# Reading substitutions in a minibinder against DsbH

The target is the disulfide bond reductase DsbH from Chlamydia pneumoniae.

Target sequence: ARRRASGENLQQTRPIAAANLQWESYAEALEHSKQDHKPICLFFTGSDWCMWCIKMQDQILQSSEFKHFAGVHLHMVEVDFPQKNHQPEEQRQKNQELKAQYKVTGFPELVFIDAEGKQLARMGFEPGGGAAYVSKVKSALKLR

Starting binder sequence: MREVLEALERLIDRIIEMEFDGDFFIAHLTLRDGISIEVHYNLRTGEVLPAFEGENYRTFTEEELRALRRIMRALAERERR

Computed backbone of the complex, before any changes:
Amino acid sequence: ARRRASGENLQQTRPIAAANLQWESYAEALEHSKQDHKPICLFFTGSDWCMWCIKMQDQILQSSEFKHFAGVHLHMVEVDFPQKNHQPEEQRQKNQELKAQYKVTGFPELVFIDAEGKQLARMGFEPGGGAAYVSKVKSALKLR
Amino acid sequence: MREVLEALERLIDRIIEMEFDGDFFIAHLTLRDGISIEVHYNLRTGEVLPAFEGENYRTFTEEELRALRRIMRALAERERR
């Protein structure tokens, strides 16, 4: 499942669990980023046809390390280009606009932007797992 | 036509596999820079959607994307015969 809410204190002690990614609309992410100054991560993907996009989601974005990092530092936006599943026309048009705006020419790709929409970094699939990936993202965003 | 041939020589190393799937023509290609990609060409709109394999990654210029569209259209027309 792409989204999963974690329950607080599911254990008798303090629970430490990587909550599922909270996917926001682009508009929500912009609003929240203006308030908390966290970067927005745009995930350009083909969810029902792009094999390496699916692998990136499964092996990197769903890793405990990435989920924790994203929950603390990012607003996550899925920018999907499905070929088989239905997508509302408004969403399809918005996703095309984002792809053009950030000049995304292939998938998968993460584009990190600030609250004003300015590009901070871009990254594609990389091997090595979630922890290694998070280290590279932190470096690209100049985060601790 | 000439632009397609020049782009093919400049951009594409090998055509590994091609197939039609619904509204899309799909080609698995190796580019001259060594990158392997799977390109989905929308037969209704003419849009190309490159998907990178593994850690392969590059950005295409607008000229390269136009060339890729023309190449995919030509390949699709040839393969329909």

Every structure and binding outcome described here came from computational prediction rather than measurement.

## 1. F24Q and F52L

With F24Q and F52L, the predicted interface was far worse than that of the starting binder, which remained the reference, meaning the best design so far and the basis for the next.

Binder F52 lay on strand 4, against target G106 and F107. Leucine kept the backbone hydrogen bond to F107 but lost both packing contacts. On binder strand 2, Q24 still touched target Q83 and added a hydrogen bond to it. The lost packing at 52 seemed the likelier cause, although neither substitution was tested alone.

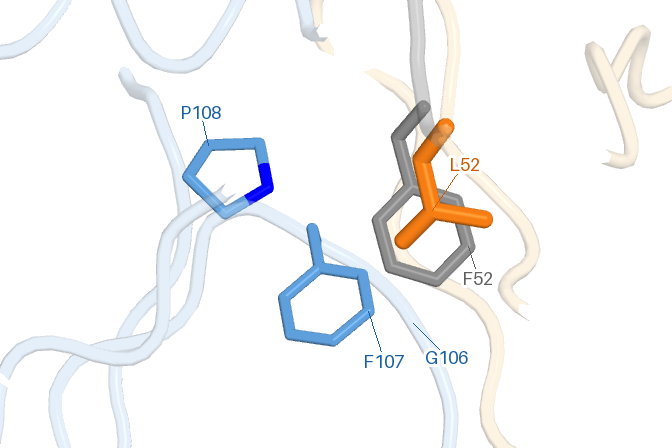
F52L near target G106, F107 and P108, with the old side chain gray, the new one orange and target residues blue. These views use one predicted model apiece and draw its polar contacts as dashes; a bond that most other predictions lack is treated as absent in the text.

## 2. E55Y and L65N

Predicted binding went down sharply with E55Y and L65N, and neither was kept.

In the reference, binder loop residue E55 rested against target P127, and L65, on helix 2, against target T105. The new design could not be placed reliably on the target, so its contacts offered no explanation.

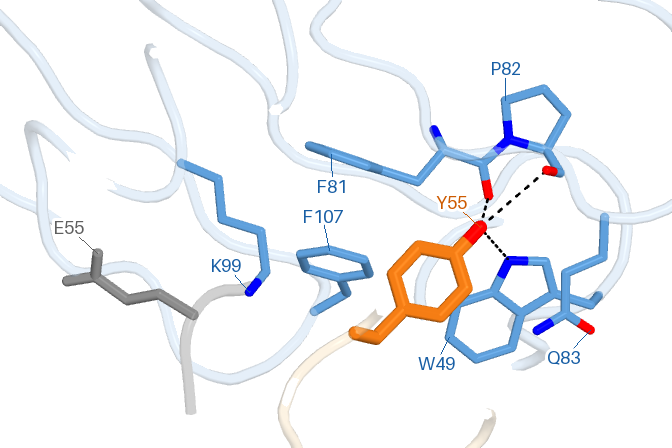
E55Y, with the old binder laid onto the new pose, and target residues including W49, F81, Q83 and F107.

## 3. E55Y and Y57S

Together, E55Y and Y57S lowered the binder's predicted affinity, leaving the reference unchanged.

Binder Y55 kept the contact with target P127 and spread onto W52, F125 and E126. Serine at 57, however, made no stable contact, whereas tyrosine had packed against target E109 and hydrogen-bonded to it. Binder E47 also lost its hydrogen bond to target Q96. Serine was probably too short to reach E109, and the polar losses may have outweighed the added packing.

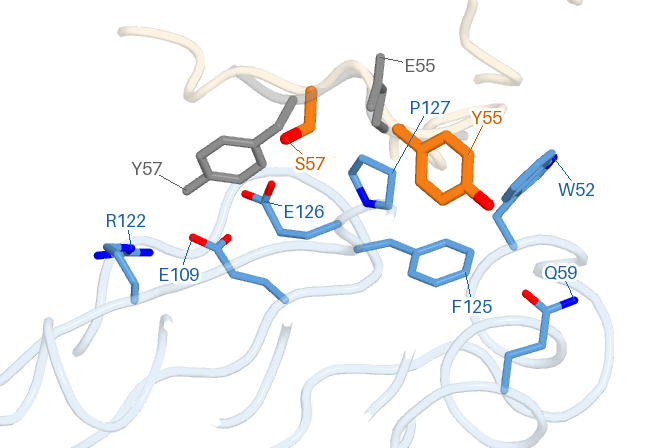
E55Y and Y57S with target residues including W52, E109, F125, E126 and P127.

## 4. F24Y and P50I

Relative to the reference, the design with F24Y and P50I improved predicted binding. It became the new reference, carrying both substitutions forward.

Binder Y24 lay against target Q83, as phenylalanine had. On strand 4, I50 kept proline's backbone hydrogen bond with target F107 and its contact with G106. Binder A51 gained a contact with target C50, while positions 50 and 65 both stopped touching target T105. Isoleucine generally suits a strand better than proline and may have helped this one settle against the target, but its contribution could not be separated from that of Y24.

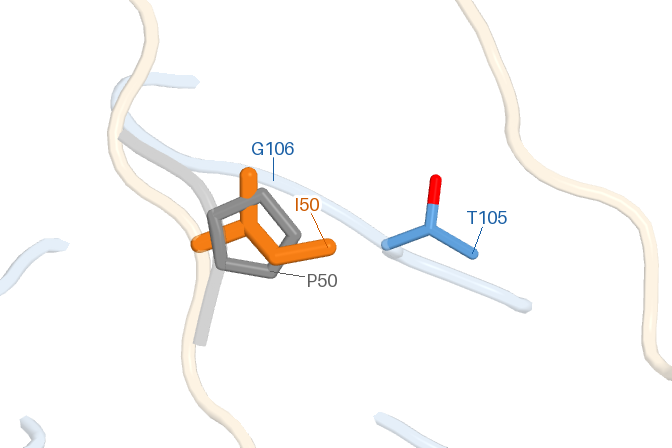
P50I beside target T105 and G106.

## 5. A51V and G54Y

Carrying A51V and G54Y, the binder formed a modelled interaction far weaker than that of the reference, and the pair was dropped.

Binder A51, on strand 4, had sat against target W49 and C50, while loop residue G54 only grazed target W52 and F125. Both substitutions added bulk, so crowding was plausible, but no dependable binding arrangement emerged to show it.

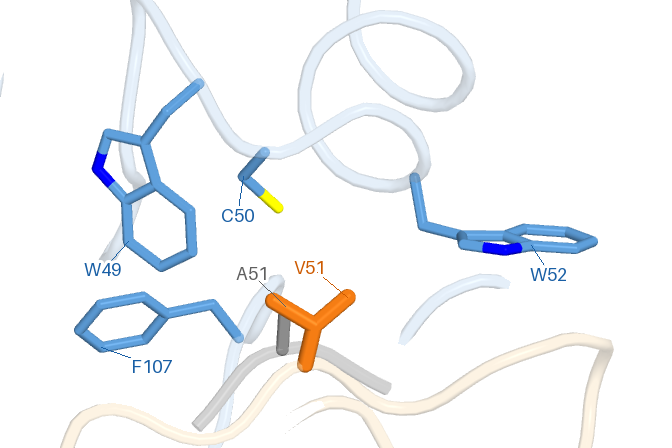
A51V with target W49, C50, W52 and F107.

## 6. Y24F and F52Q

The computed interface for Y24F and F52Q was much poorer than that of the reference, which stayed in place.

Binder F24, the starting residue, still met target Q83. Q52 held the backbone hydrogen bond to target F107 but no longer packed against G106 or F107. Its strand neighbours I50 and A51 lost contact with target G106 and C50, respectively, though new contacts formed elsewhere. The resemblance to design 1 suggested that the backbone bond at 52 needed the support of an aromatic ring.

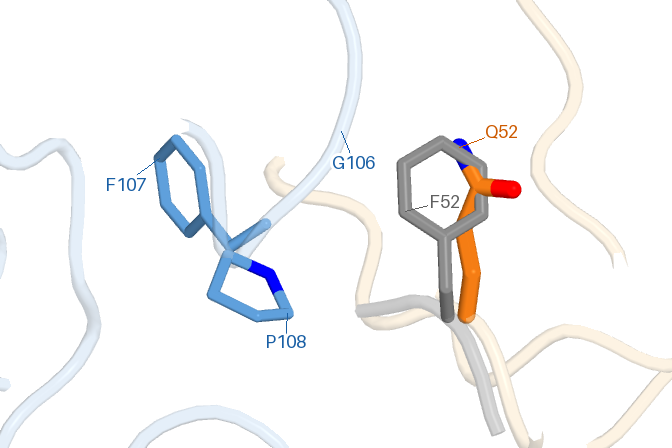
F52Q near target G106, F107 and P108.

## 7. H40Y and F52T

With H40Y and F52T, expected binding fell steeply, and the design was set aside.

Binder H40, on strand 3, had touched target W49 and Q83 and hydrogen-bonded to Q83, while F52 had covered target G106 and F107. One side chain grew and the other lost its ring. Either could have disrupted the fit, but the modelled placement was too uncertain to tell.

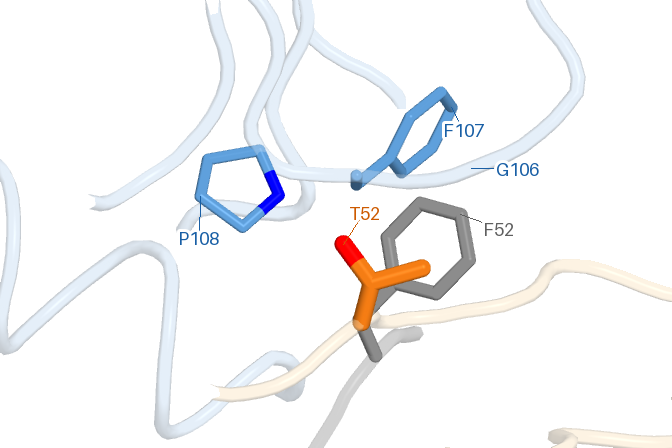
F52T with target G106, F107 and P108.

## 8. D21W and Y24L

The substitutions D21W and Y24L lowered predicted affinity and were not carried forward.

On binder strand 1, W21 packed against target K84, which aspartate had only brushed, and L24 stayed against target Q83. Gains elsewhere included a salt bridge from binder E47 to target R92, but H40 lost its packing against target Q83, and I50 against target G106. Those established contacts may have mattered more than the new ones, and removing a negative charge near a lysine may also have had a cost.

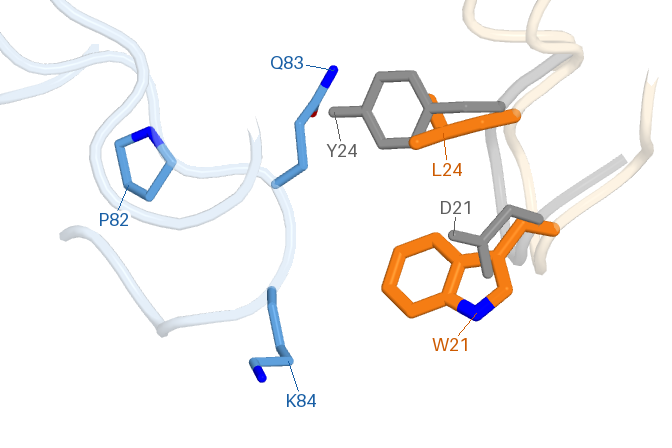
Y24L and D21W near target P82, Q83 and K84.

## 9. A51F

The A51F design greatly reduced predicted binding relative to the reference, so alanine stayed.

No trustworthy bound arrangement was found, but this time a single substitution was responsible. The binder's alanine methyl group had fitted against target W49 and C50, between two binder residues that were backbone-bonded to target F107. A phenyl ring probably had no room there, and a tight fit could also explain design 5, with its valine.

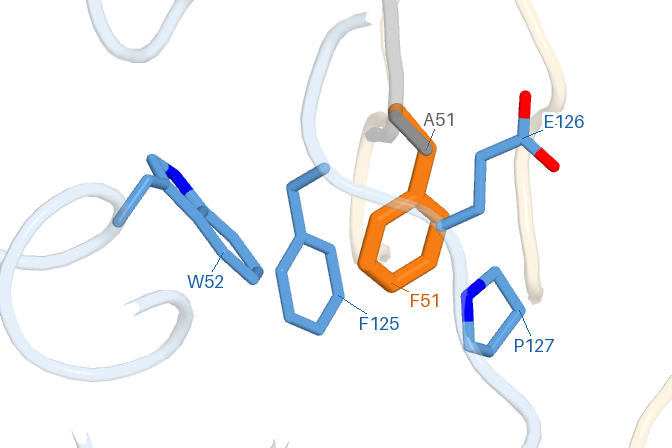
A51F, with the old binder laid onto the new pose, and target W52, F125, E126 and P127.

## 10. G54F

Carrying G54F, the binder formed a predicted interaction that roughly matched that of the reference, and glycine was retained.

Binder F54 packed against target W52, which glycine had scarcely reached, and binder D21 gained a salt bridge to target K84. These added contacts brought no clear benefit. Tolerance of a ring at 54 did point further toward A51V as the problem in design 5, although tyrosine itself was never tested alone there.

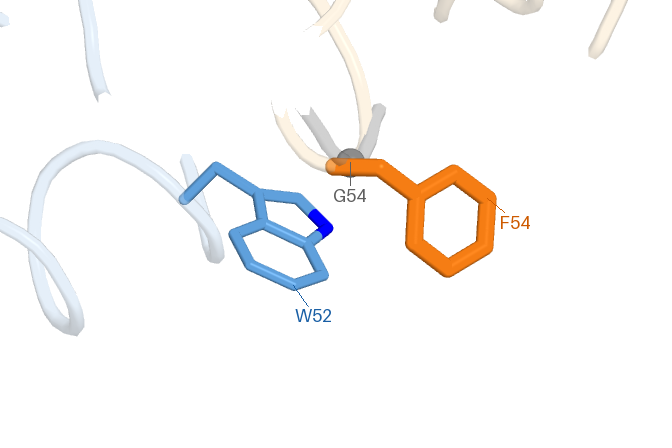
G54F beside target W52.

## 11. E47T

The predicted interface for E47T was worse than that of the reference, and the substitution was dropped.

Neither the reference's glutamate nor the new threonine, on binder strand 4, held a persistent target contact. The only contact change was that binder L65 touched target T105 again. The contacts did not explain this result.

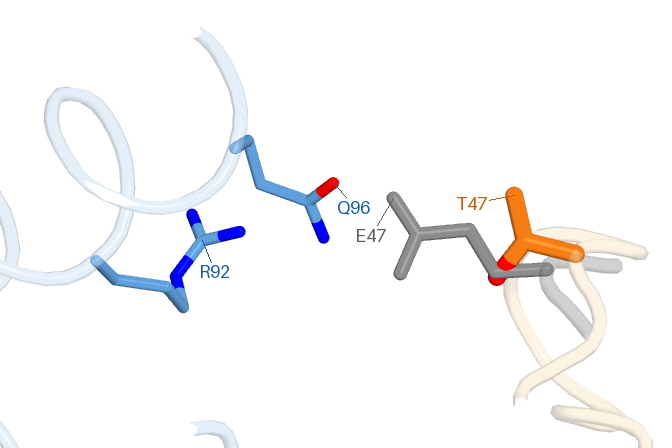
E47T with target R92 and Q96.

## 12. L49M and E55P

Predicted binding went up with L49M and E55P, and this design became the reference.

On binder strand 4, M49 met the same aromatic cluster as leucine had: target W49, F81 and F107. In the binder loop, position 55 exchanged its contact with target P127 for packing against W52 and F125. Flexible methionine may have fitted the rings more closely, while proline may have stiffened the loop and offered a nonpolar face to its aromatic neighbours. The gain could be credited only to the pair.

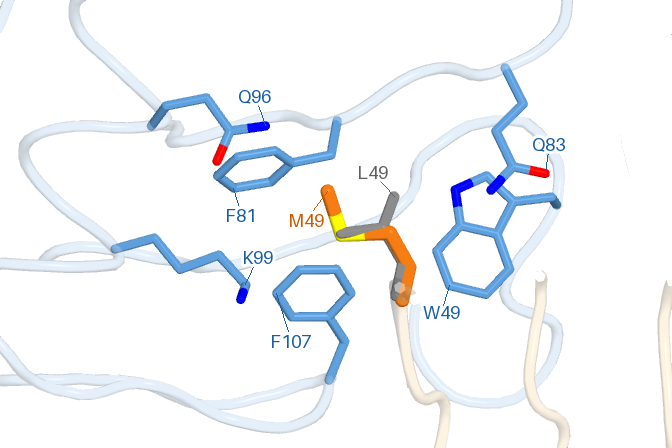
L49M among target residues including W49, F81 and F107.

## 13. H40I

On its own, H40I lowered the binder's predicted affinity by a large margin, so histidine was kept.

Binder I40 still touched target W49 but lost both the packing and the hydrogen bond with target Q83. New hydrogen bonds from binder Y24 to Q83, and a salt bridge from binder D21 to target K84, did not compensate. Histidine's flat, polar ring appeared to serve both target neighbours in a way that a branched hydrocarbon could not.

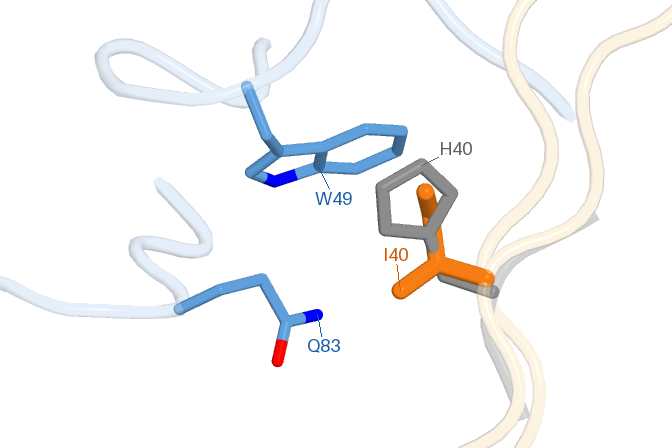
H40I beside target W49 and Q83.

## 14. M49G and P55E

Compared with the reference, the design with M49G and P55E reduced modelled binding and was not retained.

Lacking a side chain, binder G49 only skimmed target W49 and lost F81 and F107. The restored binder E55 left target W52 and F125 and returned to P127. Both substitutions withdrew packing from aromatic surfaces, a plausible cause of the decline, though their shares remained unknown.

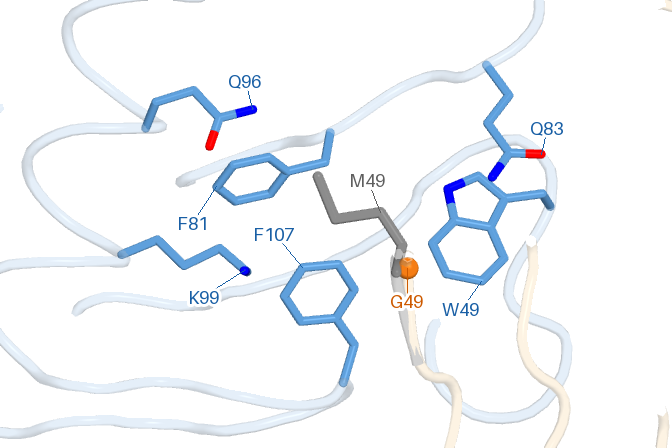
M49G with target residues including W49, F81 and F107.

## 15. H40E and E53D

With H40E and E53D, the binder's predicted interaction was far weaker than that of the reference, and both were discarded.

Binder E40 kept histidine's contacts with target W49 and Q83, including a hydrogen bond to Q83. In the binder loop, D53 packed against and hydrogen-bonded to target W52, which glutamate had hardly touched. The contacts therefore did not account for the loss. One possibility was the cost of stripping water from a carboxylate at the interface without a positive partner.

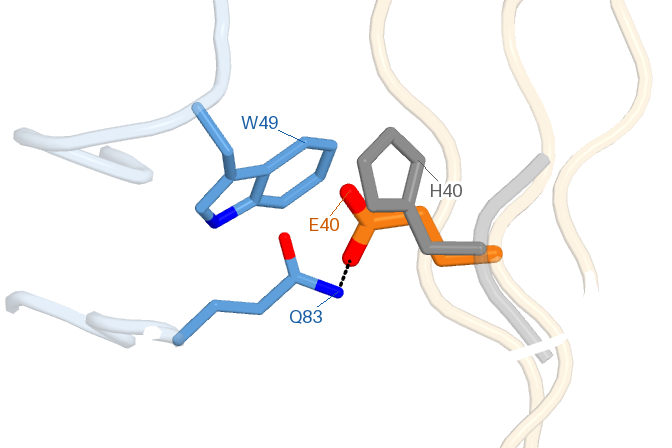
H40E beside target W49 and Q83.

## 16. Y57R

The predicted interface for Y57R was slightly better than that of the reference, and the substitution was kept.

Tyrosine in this binder loop had packed against target E109 and hydrogen-bonded to it. Arginine instead formed a salt bridge with E109 and touched target G124. It also brought its positive charge close to target R122, and that repulsion may have kept the gain small.

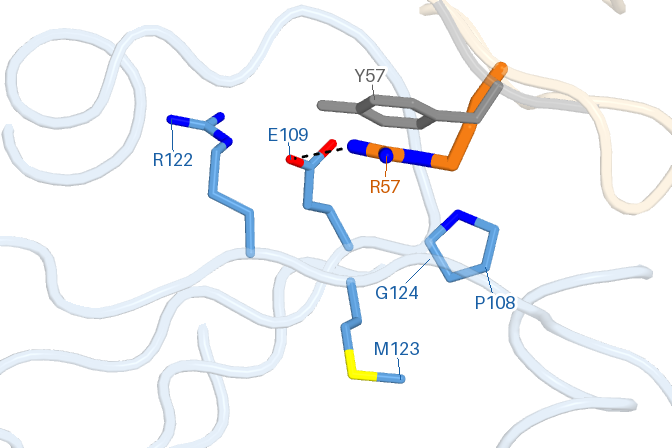
Y57R among target residues including E109, R122 and G124.

## What the predictions favor against DsbH

Design 16 was the best overall. It carried F24Y, L49M, P50I, E55P and Y57R, had a confidently modelled interface, and was predicted to bind far better than the starting binder.

Final binder sequence: MREVLEALERLIDRIIEMEFDGDYFIAHLTLRDGISIEVHYNLRTGEVMIAFEGPNRRTFTEEELRALRRIMRALAERERR

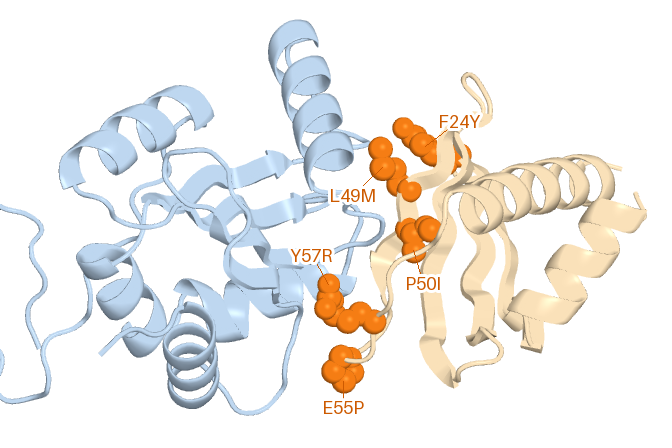
The whole final complex, with the target pale blue, the binder pale orange and side chains that differ from the start as orange spheres.

The predictions favor a binder strand laid along the target loop containing G106 and F107, with backbone hydrogen bonds from binder positions 50 and 52 to F107. The preferred strand has a sizeable hydrophobic residue such as methionine at 49, facing target W49, F81 and F107, followed by isoleucine at 50, a small alanine at 51 and phenylalanine at 52. Of these preferences, only that at 51 was tested by a single substitution.

Around the strand, the predictions favor binder histidine at 40 against target W49 and Q83, and a long hydrogen-bond donor at 57 for target E109, with arginine slightly ahead of tyrosine. Binder Y24 and P55 each arrived in a favorable pair. Binder F60 contributed packing and a backbone hydrogen bond to target T105 but was never varied.

The predictions argue against adding bulk at binder position 51, removing the ring at 52, cutting back the side chains at 49 or 57, and replacing H40. They also prefer glutamate to threonine at 47, for no visible reason. Added aromatic residues at 21, 54 or 55 came with no predicted gain, so preserving the central fit looks more useful than collecting contacts around it.